# A helical minibinder against acetyl-CoA carboxylase carboxyl transferase subunit beta

The surface this binder covers runs from a glutamate-bearing loop, along one face of a charged helix, to a pair of valine-rich strands and their neighboring loops. It belongs to acetyl-CoA carboxylase carboxyl transferase subunit beta from Actinomycetes, and the sequence here may represent just one domain.

Target sequence: MEGRRVPAAGAVVHDATGRLLLVQRGREPQAGRWTLPGGRVEPGESPAEAAAREVAEETGIVVTVGREWLVLERPGPGDVLFEIHDFVAEVVGGALRAGDDAADVGWFTVAEMADLPLTTDLFGILDRAGLLPGR

The binder has 80 residues in three helices, and it meets the target with the second and third.

Starting design: MLSRRERDRRIRRRLAEAFAAIAEILKSDDPEIRRQGRAALELGLHILRVSGRKPDRMERFLEVLLPFLAEVLERMRRAQ

Structure prediction before any mutation:
Amino acid sequence: MEGRRVPAAGAVVHDATGRLLLVQRGREPQAGRWTLPGGRVEPGESPAEAAAREVAEETGIVVTVGREWLVLERPGPGDVLFEIHDFVAEVVGGALRAGDDAADVGWFTVAEMADLPLTTDLFGILDRAGLLPGR
Amino acid sequence: MLSRRERDRRIRRRLAEAFAAIAEILKSDDPEIRRQGRAALELGLHILRVSGRKPDRMERFLEVLLPFLAEVLERMRRAQ
Repeated sequence: MEGRRVPAAGAVVHDATGRLLLVQRGREPQAGRWTLPGGRVEPGESPAEAAAREVAEETGIVVTVGREWLVLERPGPGDVLFEIHDFVAEVVGGALRAGDDAADVGWFTVAEMADLPLTTDLFGILDRAGLLPGR
Repeated sequence: MLSRRERDRRIRRRLAEAFAAIAEILKSDDPEIRRQGRAALELGLHILRVSGRKPDRMERFLEVLLPFLAEVLERMRRAQ
């Protein structure tokens, strides 16, 4: 039997200098690894709305959400299969701070990102999409 | 330590403050400032919808939203 499908959402957010917003996971799976801000879609919420909410909750950054650029599947705990909707989002303000569930947050250049322990295939996915941080 | 009624009143006051600020921001002639107000409105209305009966979560979102709104209002004042 197939696992339980759970919708989730994440966002690619660049600052004015082209750095990428990442969060360090505080919980399993892949605790300690860096990934895009994101999380489960809650009842009554679209994936785009969840992306904006998760960015604010996890990082303190307020965004407007643009296009969905990828949908992918990832295994979760137990028999959960996350259906992850990833968006491009634009910063409109806020002040960077780690939310309760994130171990850390930050803005990273591509060089800095190369030295981070990233979640599975994140660098490659962003590279293929042309969404790695700029110069 | 606040009672539940006192905490609920504080949250309502801070929400009212946030939406009053949003209303002023949306009156700006500056399209970038209006974009910031629209993003705050959408986020605020959405947070109310998904978090409205969870006071700890509401307060954490207000900790994000209120400083952002104050910053935008200051930019509006300087742009005049």

All structures are computed, and every effect on binding is a prediction drawn from the modelled interface, with nothing measured. Each mutant is built on the running best and compared with it.

## 1. G52->P + F61->L

With G52->P + F61->L in place, the mutant is predicted to outperform the starting design. On binder helix 3, leucine lies against target R53 and E57, as the phenylalanine does. Loop position 52 makes no lasting contact as either residue, and binder R49 loses its hydrogen bond to the backbone of target G44. Proline may stiffen the loop, or leucine may fit better, but neither swap is tested alone. Both are carried forward.

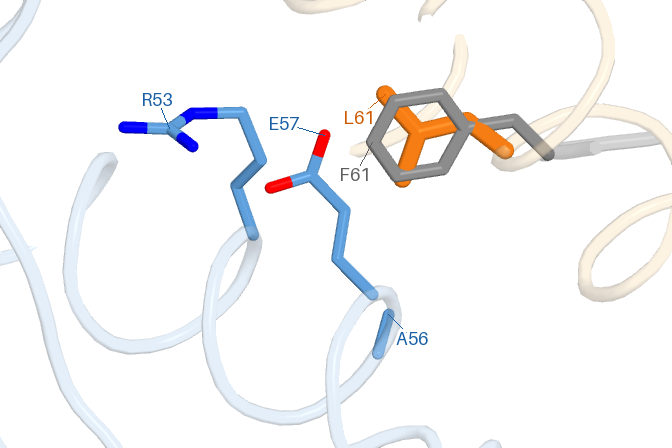
F61->L beside target R53, A56 and E57, with the old side chain gray, the new one orange and target residues blue. The close-ups each come from a single predicted structure, whose polar contacts are dashed; the text counts only contacts that most of the models share.

## 2. L45->E

L45->E is computed to be neutral for binding. This position on binder helix 2 does not consistently engage the target as leucine or glutamate, which probably explains why an extra negative charge is tolerated against so acidic a partner. The running best keeps its leucine.

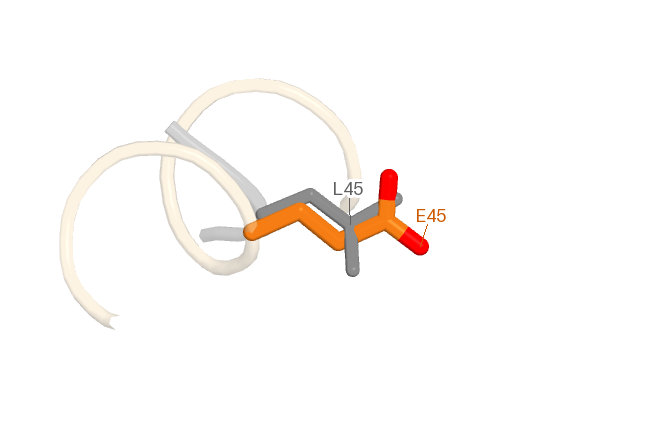
L45->E, with no target residue near enough to draw.

## 3. R49->D + K54->G

With R49->D + K54->G, the binder is expected to hold the target far more loosely. In the running best, R49 on helix 2 forms a salt bridge with target E49, and K54 in the following loop pairs with target E42. The mutant cannot be placed reliably, so its contacts are unknown. Losing these pairs while bringing aspartate toward a glutamate is a plausible cause, though the swaps cannot be separated. Neither is kept.

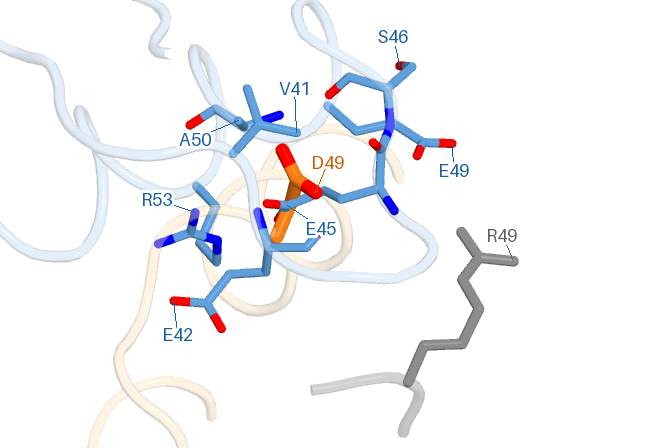
R49->D laid onto the earlier design's pose, near target E42, E45, E49 and R53.

## 4. H46->N

For this binder, H46->N helps predicted binding. In the running best, this helix 2 histidine simply rests against target E49. Asparagine sits against target E45 and hydrogen-bonds to it and to the backbone of target E49. Its compact amide seems better placed than the ring to satisfy these polar groups. Binder R49 also settles against target G44, and binder R60 gains a salt bridge with target E57. This mutant becomes the running best.

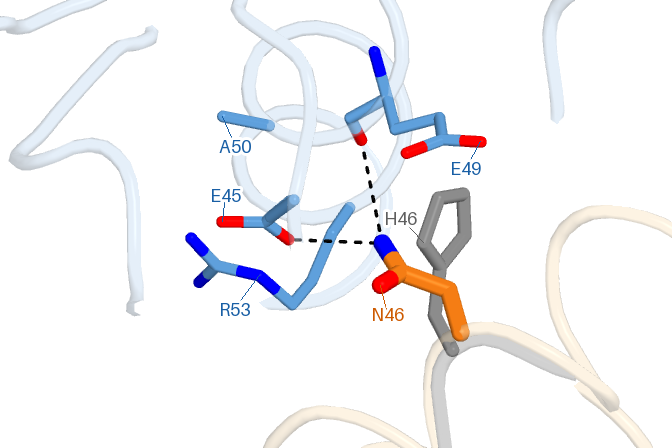
H46->N among target E45, E49, A50 and R53.

## 5. D29->P

The predicted effect of D29->P is that binding gets neither stronger nor weaker. The position lies in the loop between the binder's first two helices, and neither residue has a regular partner on the target. Any rigidity that proline adds brings no evident benefit, so D29 stays.

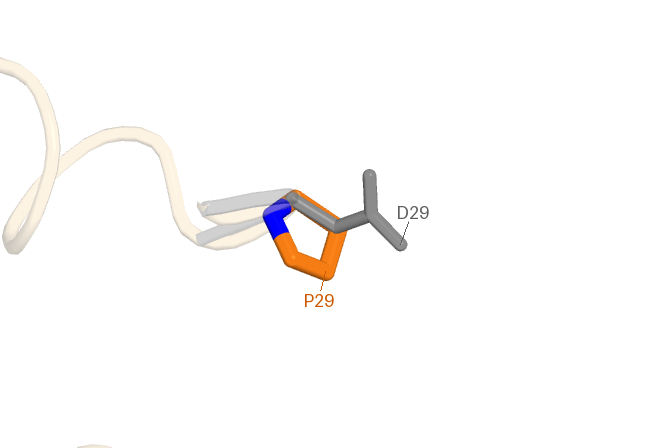
D29->P, with no target residue within drawing range.

## 6. V50->I

The V50->I variant keeps roughly the same modelled affinity. Valine on binder helix 2 lies against target E42 and E45, and isoleucine preserves that while reaching target R53 as well. A little more hydrocarbon probably buys little among charged side chains. The running best is unchanged.

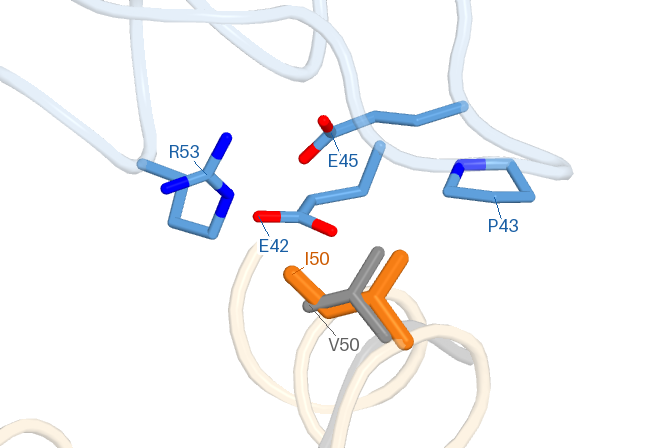
V50->I next to target E42, P43, E45 and R53.

## 7. L43->E + N46->E

If L43->E + N46->E goes ahead, the running best is predicted to remain the better binder by far. On helix 2, binder L43 covers target R53 and A56, while binder N46 hydrogen-bonds with target E45 and the E49 backbone. The mutant has no trustworthy docked arrangement. Burying a charge in place of leucine could be costly, as could facing target glutamates with another glutamate, and either might dominate. Both swaps are dropped.

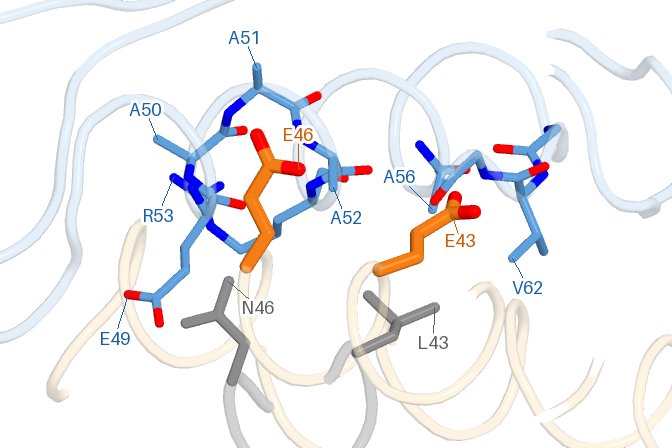
L43->E + N46->E laid onto the earlier design's pose, near target E49, R53, A56 and V62.

## 8. V50->I + D56->R

V50->I + D56->R comes out neutral for predicted binding. Isoleucine again reaches target R53. On binder helix 3, arginine replaces an aspartate with no stable contact and forms a salt bridge with target D100, while binder R49 stops leaning on target G44. Since V50->I alone is also neutral, the new bridge appears to add little overall, perhaps because water competes for the charges. Neither swap is retained.

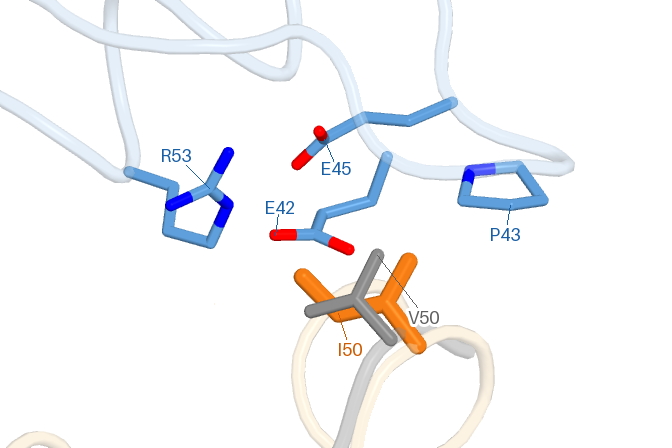
The V50->I swap of this pair, with target E42, P43, E45 and R53.

## 9. V50->R

As for V50->R, the mutant is expected to bind much like the running best. Arginine gives up valine's packing against target E42 and E45, forms a salt bridge with target E57, and lies against the like-charged target R53. Among the nearby shifts, binder N46 loses its bond to the target E49 backbone, and the binder's own E42 approaches that same glutamate. Gains and losses plausibly cancel, and valine stays.

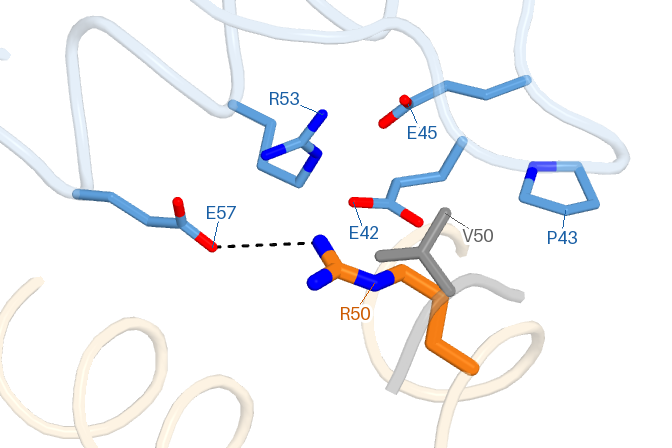
V50->R amid target E42, P43, E45, R53 and E57.

## 10. A39->F

For this binder, A39->F severely hinders computed binding. The alanine on helix 2 only grazes target V62, V63, T64 and V92. Phenylalanine presses against target T64 and V92, but binder R35 loses both its salt bridge with target E90 and its contact with target V92, and binder L43 leaves target R53. The ring probably wedges the helix away from the strands, so alanine's light touch need not mean spare room. The swap is discarded.

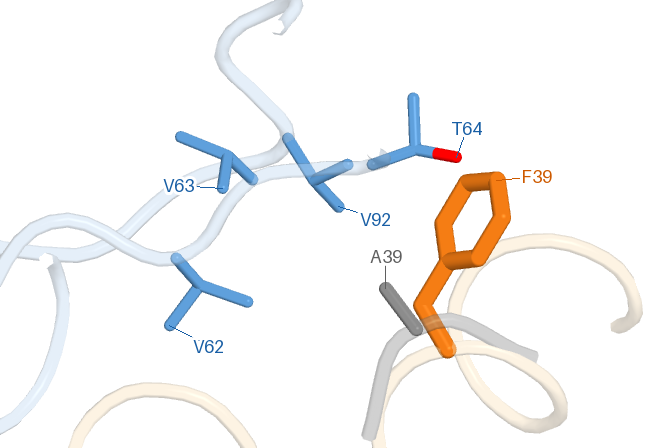
A39->F facing target V62, V63, T64 and V92.

## 11. L43->D + N46->D

The expected effect of L43->D + N46->D is that binding gets much weaker. The swaps remove the binder leucine covering target R53 and A56 and the amide bonding to target E45 and E49, and no dependable complex emerges. Aspartate fares as glutamate does in mutant 7, which suggests a problem of charge more than length, although the two positions remain entangled. The running best stands.

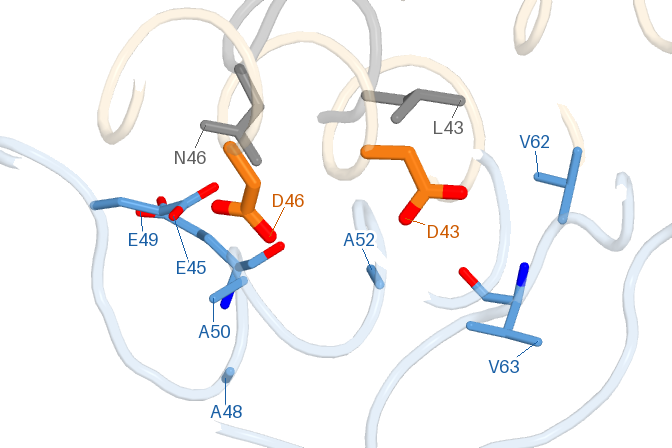
L43->D + N46->D laid onto the earlier design's pose, near target E45, E49, A52 and V62.

## 12. V72->A

The V72->A variant is predicted to keep its affinity. Neither side chain at this helix 3 position holds a contact with the target. Elsewhere, binder N46 picks up packing against target R53 and binder R49 loses its packing against target G44, with no evident net effect. Valine is retained.

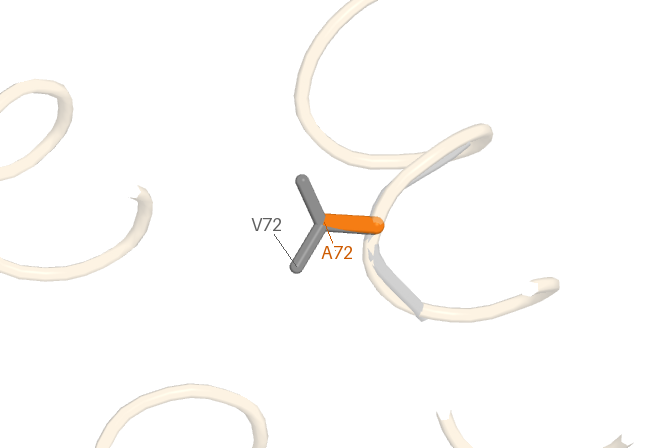
V72->A, with no target residue close enough to show.

## 13. L61->Y

If L61->Y is made, the mutant is expected to match the running best. Tyrosine lies against target R53 and E57 as leucine does, and adds a hydrogen bond to E57. That gain may be offset elsewhere: binder K54 loses its salt bridge with target E42, and binder R49 and R57 no longer pack against target G44 and E57, respectively. Leucine stays.

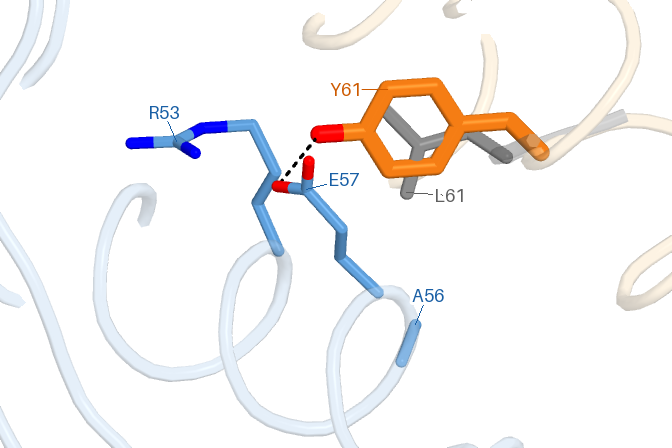
L61->Y beside target R53, A56 and E57.

## 14. A39->T + R57->Y

A39->T + R57->Y is unfavorable for modelled binding. On helix 3, binder R57 bridges target E42 and E57 despite the nearby positive charge of target R53. Tyrosine hydrogen-bonds to R53 and lies against it and E57, but cannot replace the salt bridges. Threonine meets target T64 and V92 while binder R35 slips off V92, echoing mutant 10. Lost charge pairing, crowding at position 39, or both could be responsible. Neither swap is kept.

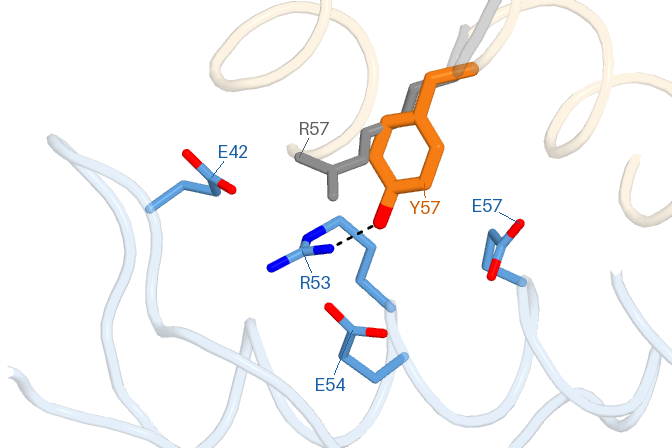
R57->Y among target E42, R53, E54 and E57.

## 15. R49->Y + L61->M

With R49->Y + L61->M, the binder is predicted to hold the target about as well as the running best. Tyrosine forfeits arginine's contacts with target G44 and E49 and finds no lasting substitute. Methionine stays against target E57 and trades target R53 for A56, while binder R60 loses its bridge to target E57. Either binder R49 is dispensable or methionine compensates, and the contacts do not settle which. The pair is not carried forward.

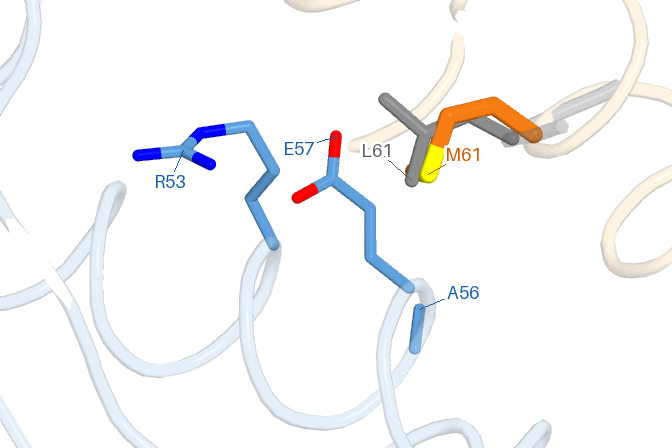
L61->M alongside target R53, A56 and E57.

## 16. V64->S

For this binder, V64->S is computed to hinder binding greatly. Valine on helix 3 nestles against target A56 and G60. Serine still touches both, and adds hydrogen bonds to the backbone of A56 and to target R97. However, binder R35 and R49 lose their packing against target V92 and G44, respectively. The patch probably rewards nonpolar bulk, which a small hydroxyl that must shed water cannot replace. The running best keeps valine.

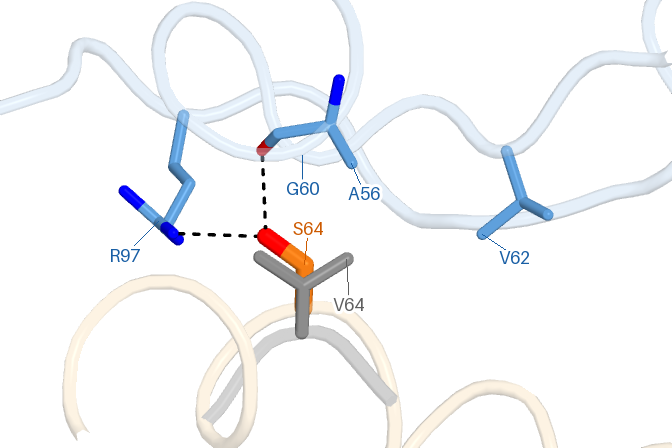
V64->S near target A56, G60, V62 and R97.

## 17. R9->A

The expected effect of R9->A is that binding stays about the same. The position is on binder helix 1, outside the contact face, and neither arginine nor alanine engages the target in a sustained way. The swap is not adopted.

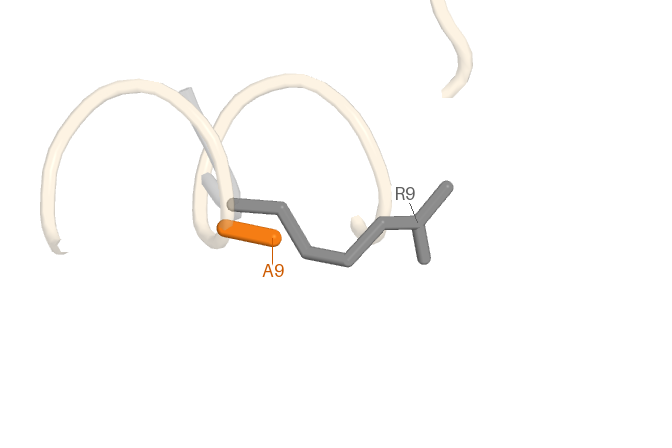
R9->A, with no target residue near enough to appear.

## What this target wants from a binder

The overall best is mutant 4, which carries H46->N + G52->P + F61->L. It is predicted to bind far better than the starting design, and its interface is modelled with confidence.

Final design: MLSRRERDRRIRRRLAEAFAAIAEILKSDDPEIRRQGRAALELGLNILRVSPRKPDRMERLLEVLLPFLAEVLERMRRAQ

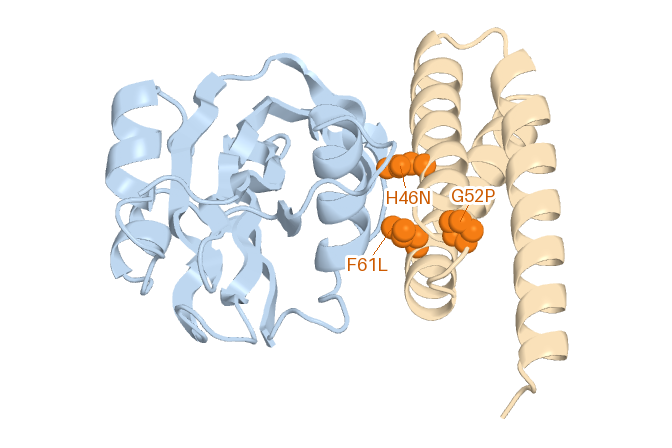
The whole final complex, with the target pale blue, the binder pale orange and the side chains from H46->N + G52->P + F61->L as orange spheres.

The predictions favor a nonpolar center, with binder L43 over target R53 and A56, and binder V64 against target A56 and G60. Binder position 61 accepts leucine or tyrosine about equally. Over the strands, alanine is preferred at binder position 39, where it appears to let the helix sit close. Binder R35, Q36 and F68 gather around target V92, though no swap tests them.

Around this center, the predictions favor hydrogen-bond donors and positive charges. Asparagine at binder position 46, facing target E45 and E49, is the only gain traced to a single swap. Binder K54, R57 and R60 pair with the acidic group of target E42, E57 and D100, while binder R49 can be replaced in at least one context.

The changes they disfavor are acids at binder positions 43 and 46 together, a bulky ring at 39, serine at 64, and the combinations R49->D + K54->G and A39->T + R57->Y. An added hydrogen bond or salt bridge does not by itself promise tighter predicted binding, so each one has to be weighed against the packing and charge pairing it displaces.